# An antibody Fv against invasion protein IalB

The target was the gammaproteobacterial invasion protein IalB: MSQRFLRPALFLAPLLLAGQAFAQSAPNNAQEPQPSVTEKYGDWQVICRIARNADRSVQLCAITQQKDSAKGQRMLVTELRPNREGVDGILVLPFGVAVTKPISLQIDKRSLENRPFHTCIPQGCVVPVEFVGDVFKQLQRGGRLTVTTPVANGETASESLSLKGFSKAYDRAKELTKPL

The starting antibody had these heavy and light variable domains: VH: DVQLQESGPSLVKPSQTLSLTCSVTGDEVYLGKWSWIRKFPGNRLEYMGYVFLEDIKNYNPSLKSRISITRDTSKNQYYLDLNSVTTEDTATYYCANMRRGYWGQGTLVTVSA VL: DIVLTQSPATLSVTPGNSVSLSCRASQSLGSNLHWYQQKSHESPRLLIKAGKILASGIPSRFSGSGSGTDFTLSINSVETEDFGMYFCQQSYGFRFTFGGGTKLEIK

The site combined charged and nonpolar residues. The heavy chain faced target Arg81, Asp88, Pro128 and Glu130, among others, while the light chain lay near target Pro102 and Glu113. Residues are numbered sequentially along each chain.

All structures and effects were computed, not measured, by comparing predicted interfaces. Each round tested one mutation against the baseline, the best design so far.

## Round 1: light serine 91 to lysine

Light Ser91 formed a hydrogen bond with target Glu113. After its mutation to lysine, the antibody was predicted to bind far more loosely, and the baseline stood. No reliable pose emerged. Lysine complements glutamate in charge, but may have been too long for this position.

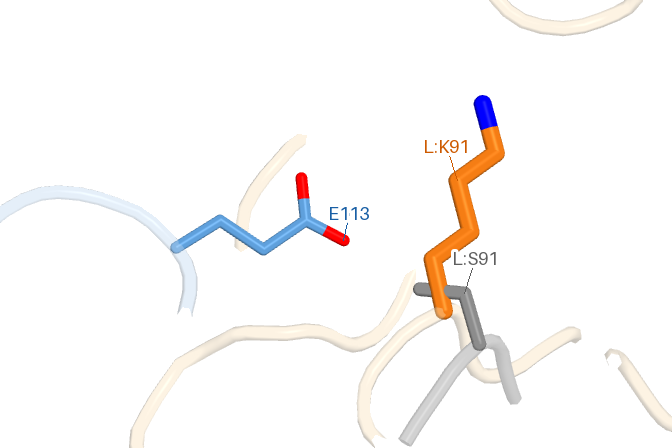
Light serine 91 to lysine, overlaid on the earlier pose near target Glu113, with the old side chain gray, the new one orange and target residues blue. Only one of the repeated predictions is pictured each time, with dashes for its possible hydrogen bonds; the discussion ignores those that don't recur across predictions.

## Round 2: heavy glutamate 54 to threonine

Heavy Glu54 formed a salt bridge with target Arg81, packed against Leu15 and Leu17, and hydrogen-bonded to the Leu15 backbone. The threonine variant was computed to be strongly destabilizing for binding and was dropped. Its placement was uncertain, perhaps because the starting arrangement depended on contacts that a shorter side chain could not reach.

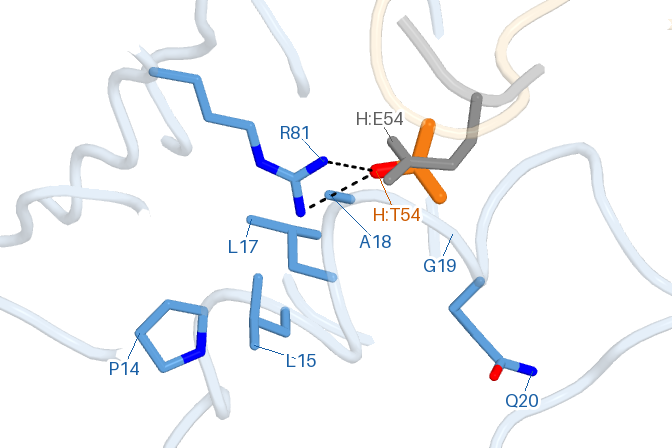
Heavy glutamate 54 to threonine, with target Leu15, Leu17 and Arg81.

## Round 3: light tyrosine 92 to histidine

Light Tyr92 rested against target Pro102. Our model estimated that histidine diminished binding, so tyrosine stayed. Histidine still touched the proline, but the pose shifted. Aromatic rings stack well on proline, and the smaller, more polar ring may have done so less effectively.

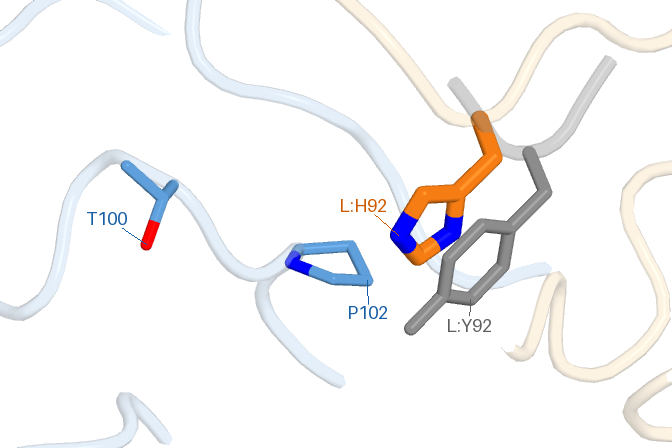
Light tyrosine 92 to histidine, beside target Thr100 and Pro102.

## Round 4: light serine 91 to asparagine

Light Ser91, hydrogen-bonded to target Glu113, was next changed to asparagine. Following this mutation, the modelled complex showed severely impaired binding, and serine was retained. Asparagine only grazed target Pro116, the pose moved, and heavy Arg99 exchanged its salt bridge to target Glu113 for one to Glu130. Both replacements were larger than serine, suggesting that a compact hydroxyl suited this position.

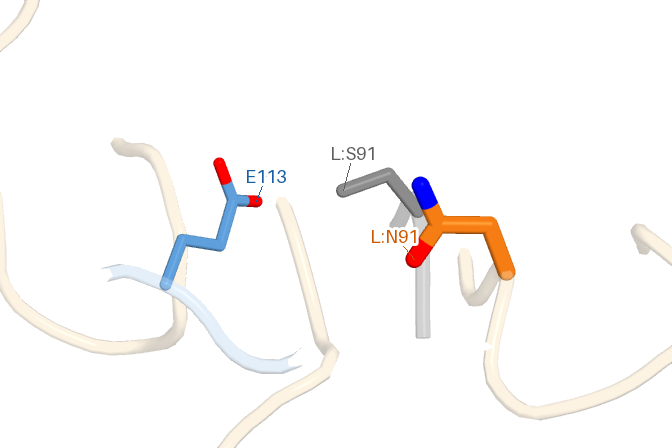
Light serine 91 to asparagine, near target Glu113.

## Round 5: heavy leucine 31 to serine

Heavy Leu31 lay against target Arg81, Asn83 and Asp88. After mutation to serine, the antibody was expected to bind more tightly, and this variant became the baseline.

Serine hydrogen-bonded to the backbone of target Pro82. The pose shifted, and heavy Tyr30 gained hydrogen bonds with target Cys61 and Arg81, although heavy Lys33 and Phe52 lost some contact with target Glu130. A small polar residue probably fitted these polar surroundings better than leucine.

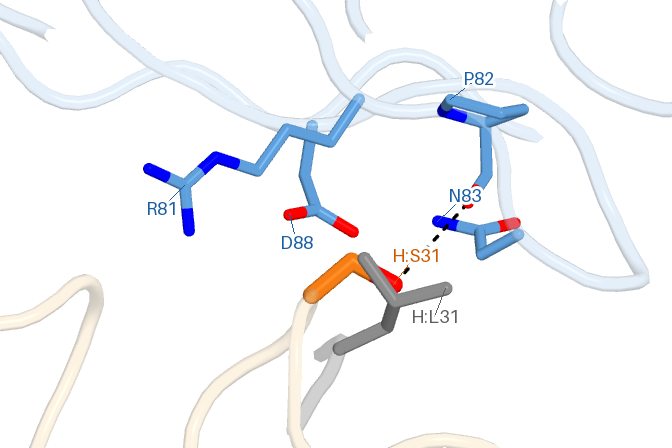
Heavy leucine 31 to serine, among target Arg81, Pro82, Asn83 and Asp88.

## Round 6: heavy leucine 53 to valine

In the new baseline, heavy Leu53 touched target Arg81 and Ile90. Valine was predicted to stabilize binding and was carried forward.

It kept the Arg81 contact and met target Asp88 and Gly89 in place of Ile90. Heavy Glu28 also gained a salt bridge to target Arg56, and heavy Lys33 packed against target Glu130 again. The shorter side chain may have let the heavy loops settle more closely.

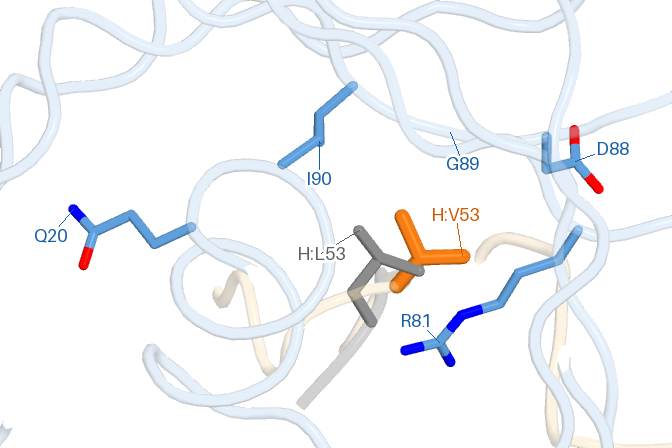
Heavy leucine 53 to valine, with target Arg81, Asp88, Gly89 and Ile90.

## Round 7: heavy arginine 99 to glycine

Heavy Arg99 now formed salt bridges with target Glu85, Asp88 and Glu130, and touched Val132. The model estimated that glycine weakened binding, and the mutation was discarded. Glycine made no lasting contact, presumably leaving the acidic cluster short of a positive partner.

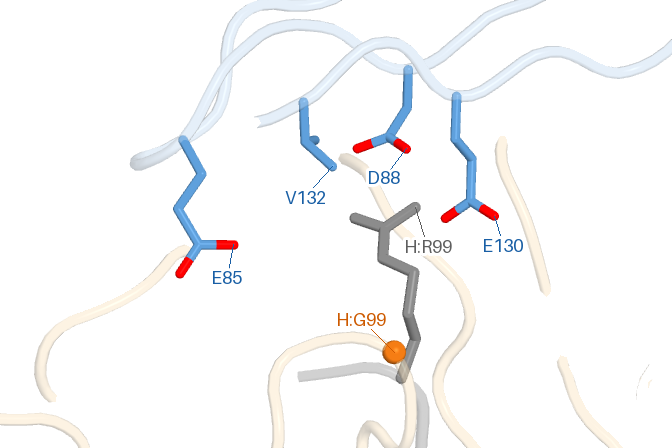
Heavy arginine 99 to glycine, facing target Glu85, Asp88, Glu130 and Val132.

## Round 8: heavy glutamate 54 to valine

Heavy Glu54 still paired with target Arg81, but now touched Ile90 and lay near the like-charged Glu79. Following mutation to valine, predicted binding was essentially unchanged, and the baseline kept glutamate.

Valine packed against target Pro14 and Ile90. Nonpolar contact and relief of repulsion may have offset the lost salt bridge. The similarly sized threonine had been tested in the starting design, so the contrast could reflect the changed surroundings.

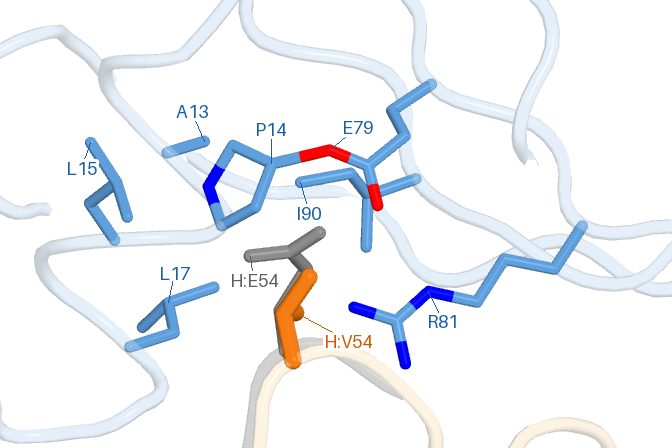
Heavy glutamate 54 to valine, with target Pro14, Glu79, Arg81 and Ile90.

## Round 9: heavy phenylalanine 52 to isoleucine

Heavy Phe52 spanned target Asp88, Pro128 and Glu130. After mutation to isoleucine, modelled binding was much looser, and the variant was set aside. Only the Pro128 contact survived, the pose shifted, and heavy Lys33 lost its salt bridge to target Glu130. A branched side chain apparently could not cover the same surface as the flat ring.

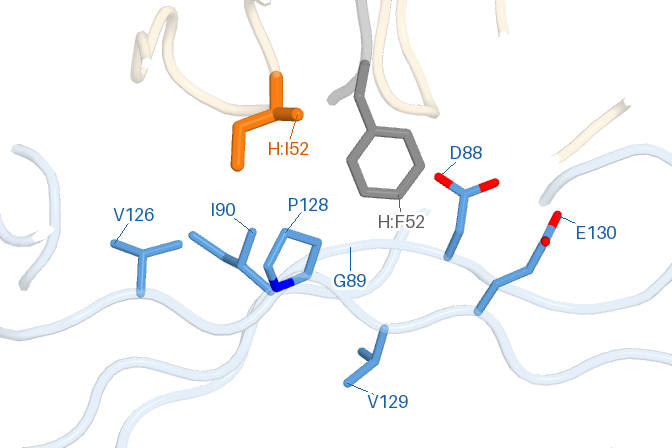
Heavy phenylalanine 52 to isoleucine, with target Asp88, Pro128 and Glu130.

## Round 10: heavy phenylalanine 52 to aspartate

The same ring, lying across target Asp88, Pro128 and Glu130, was changed to aspartate. The computed verdict was strongly destabilizing, leaving the baseline in place. Aspartate scarcely reached Pro128, and the salt bridges from heavy Lys33 and Glu28 disappeared. Besides removing the ring, the mutation put a negative charge near two target carboxylates, probably an added cost.

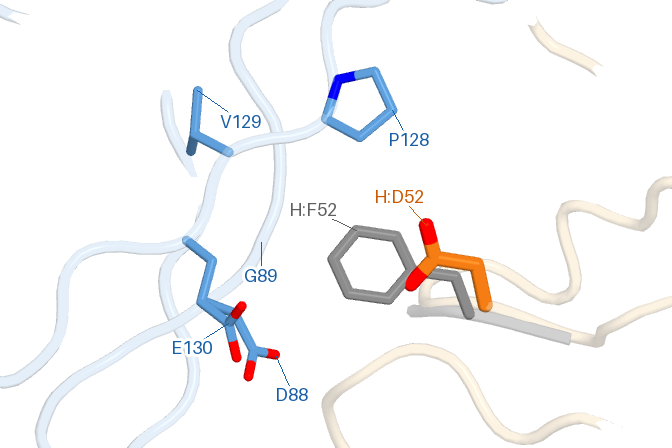
Heavy phenylalanine 52 to aspartate, near target Asp88, Pro128 and Glu130.

## Round 11: heavy serine 31 to phenylalanine

Heavy Ser31 sat against target Asp88 in the current baseline. Our model estimated that phenylalanine sharply diminished binding, so serine remained. There was no dependable pose to inspect, but the result agreed with the earlier leucine comparison: this polar spot seemed to disfavor hydrophobic bulk.

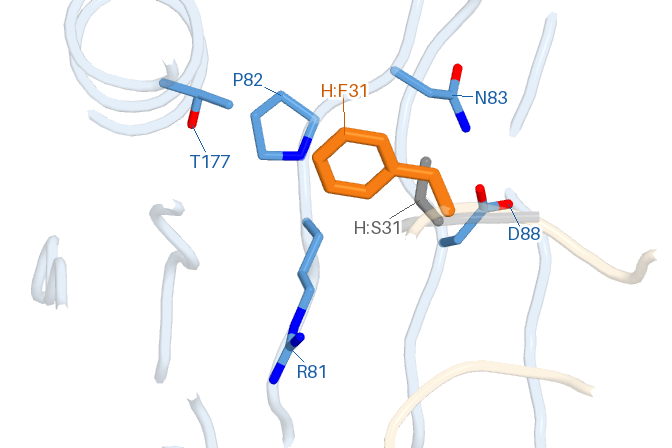
Heavy serine 31 to phenylalanine, among target Arg81, Pro82, Asn83 and Asp88.

## Round 12: light asparagine 32 to lysine

Light Asn32 hydrogen-bonded to target Glu113. Following mutation to lysine, the complex showed improved predicted binding and became the baseline.

A salt bridge to Glu113 replaced the hydrogen bond, and the added charge attraction likely explained the gain. Lysine had fared very differently at light position 91 of the starting design, suggesting that a complementary charge also needed suitable room and direction.

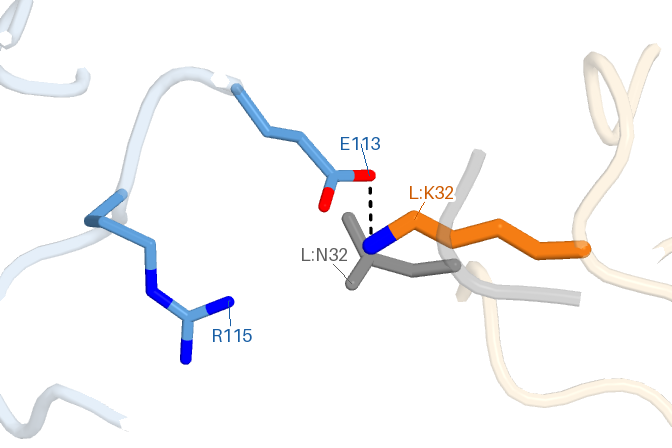
Light asparagine 32 to lysine, with target Glu113 and Arg115.

## Round 13: heavy phenylalanine 52 to leucine

Heavy Phe52, still touching target Asp88, Pro128 and Glu130, was changed to leucine. Afterward the antibody was predicted to bind far more weakly, and the ring was kept. Leucine contacted only Pro128. As with isoleucine and aspartate, heavy Lys33 lost its salt bridge to target Glu130, so the ring probably supported that pairing as well as making its own contacts.

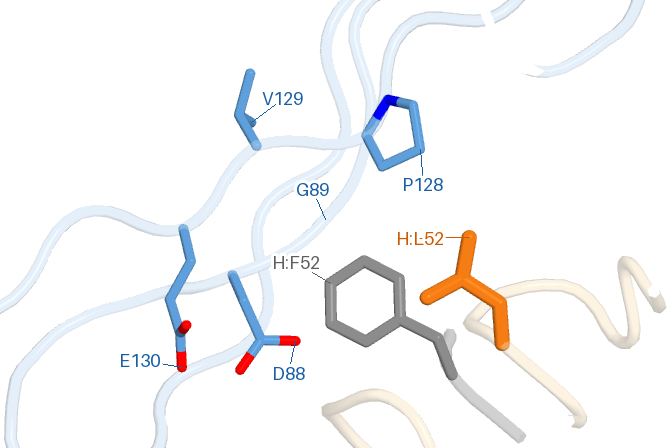
Heavy phenylalanine 52 to leucine, beside target Asp88, Pro128 and Glu130.

## Round 14: heavy lysine 33 to isoleucine

Heavy Lys33 packed against target Glu130 and formed a salt bridge with it. The isoleucine variant was computed to destabilize binding and was not adopted. Isoleucine found no steady partner, while heavy Ser31 and Val53 lost contact with target Asp88, and heavy Phe52 with Glu130. The lysine's charge and reach seemed to help hold these neighboring contacts together.

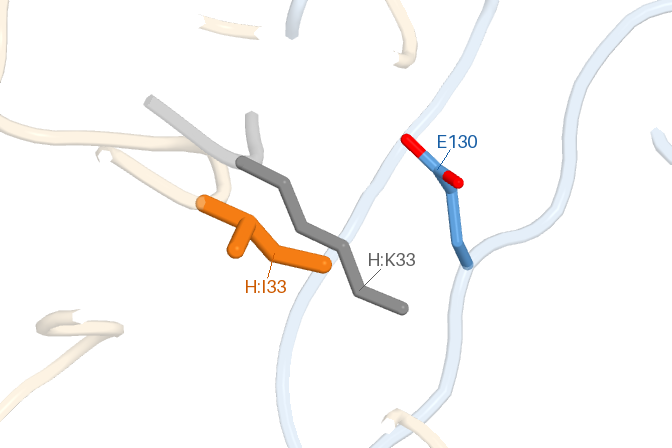
Heavy lysine 33 to isoleucine, opposite target Glu130.

## Round 15: heavy glutamate 28 to aspartate

Heavy Glu28 formed a salt bridge with target Arg56. The model estimated that aspartate made little difference to binding, and the baseline was unchanged. The shorter acid lost the bridge and only brushed target Thr177, while heavy Thr73 and Ser74 lost backbone hydrogen bonds to Arg56. A new salt bridge between heavy Asp27 and target Arg84 may have compensated.

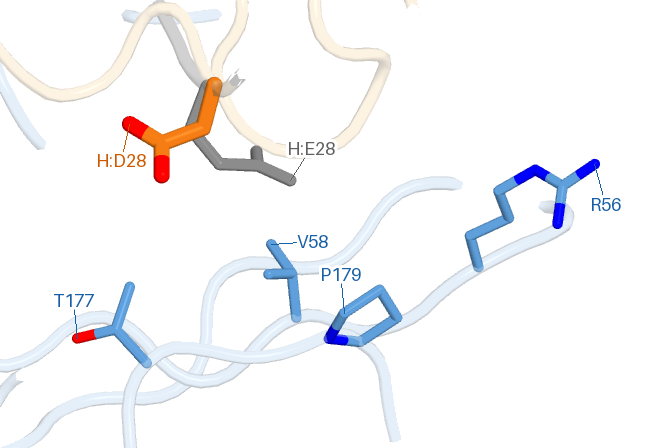
Heavy glutamate 28 to aspartate, with target Arg56 and Thr177.

## The final design

The best design combined heavy leucine 31 to serine, heavy leucine 53 to valine and light asparagine 32 to lysine. Its interface was modelled with confidence, and its predicted binding was far better than that of the starting antibody.

Its sequences were: VH: DVQLQESGPSLVKPSQTLSLTCSVTGDEVYSGKWSWIRKFPGNRLEYMGYVFVEDIKNYNPSLKSRISITRDTSKNQYYLDLNSVTTEDTATYYCANMRRGYWGQGTLVTVSA VL: DIVLTQSPATLSVTPGNSVSLSCRASQSLGSKLHWYQQKSHESPRLLIKAGKILASGIPSRFSGSGSGTDFTLSINSVETEDFGMYFCQQSYGFRFTFGGGTKLEIK

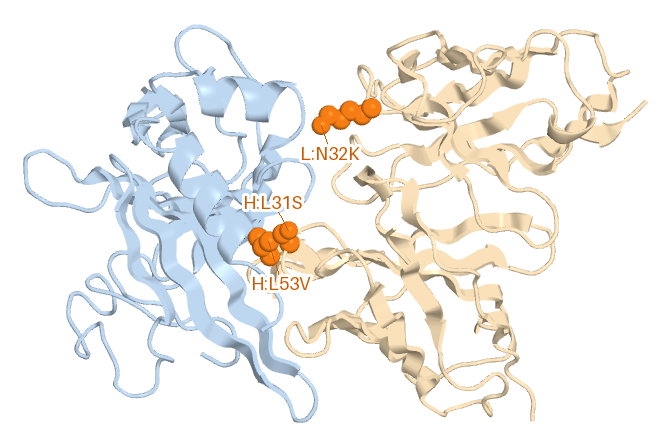
The whole final complex, with the target pale blue, the antibody pale orange and the side chains that differ from the start as orange spheres.

## What the target asks of a binder

The predictions favored positive side chains facing the target's acids: heavy Arg99 at Glu85, Asp88 and Glu130, heavy Lys33 at Glu130, and light Lys32 at Glu113. They also favored an aromatic ring at heavy 52, spread over target Asp88, Pro128 and Glu130. Beside it, compact residues did best, with polar serine at heavy 31 and nonpolar valine at heavy 53.

Heavy 28 tolerated a shorter acid, and heavy 54 accepted valine in a later baseline, although threonine there was strongly disfavored in the starting design. The predictions argued against hydrophobic bulk at heavy 31, aliphatic or acidic residues at heavy 52, and loss of charge at heavy 33 or 99. In the starting pose, they also disfavored enlarging light Ser91 or replacing light Tyr92 with histidine.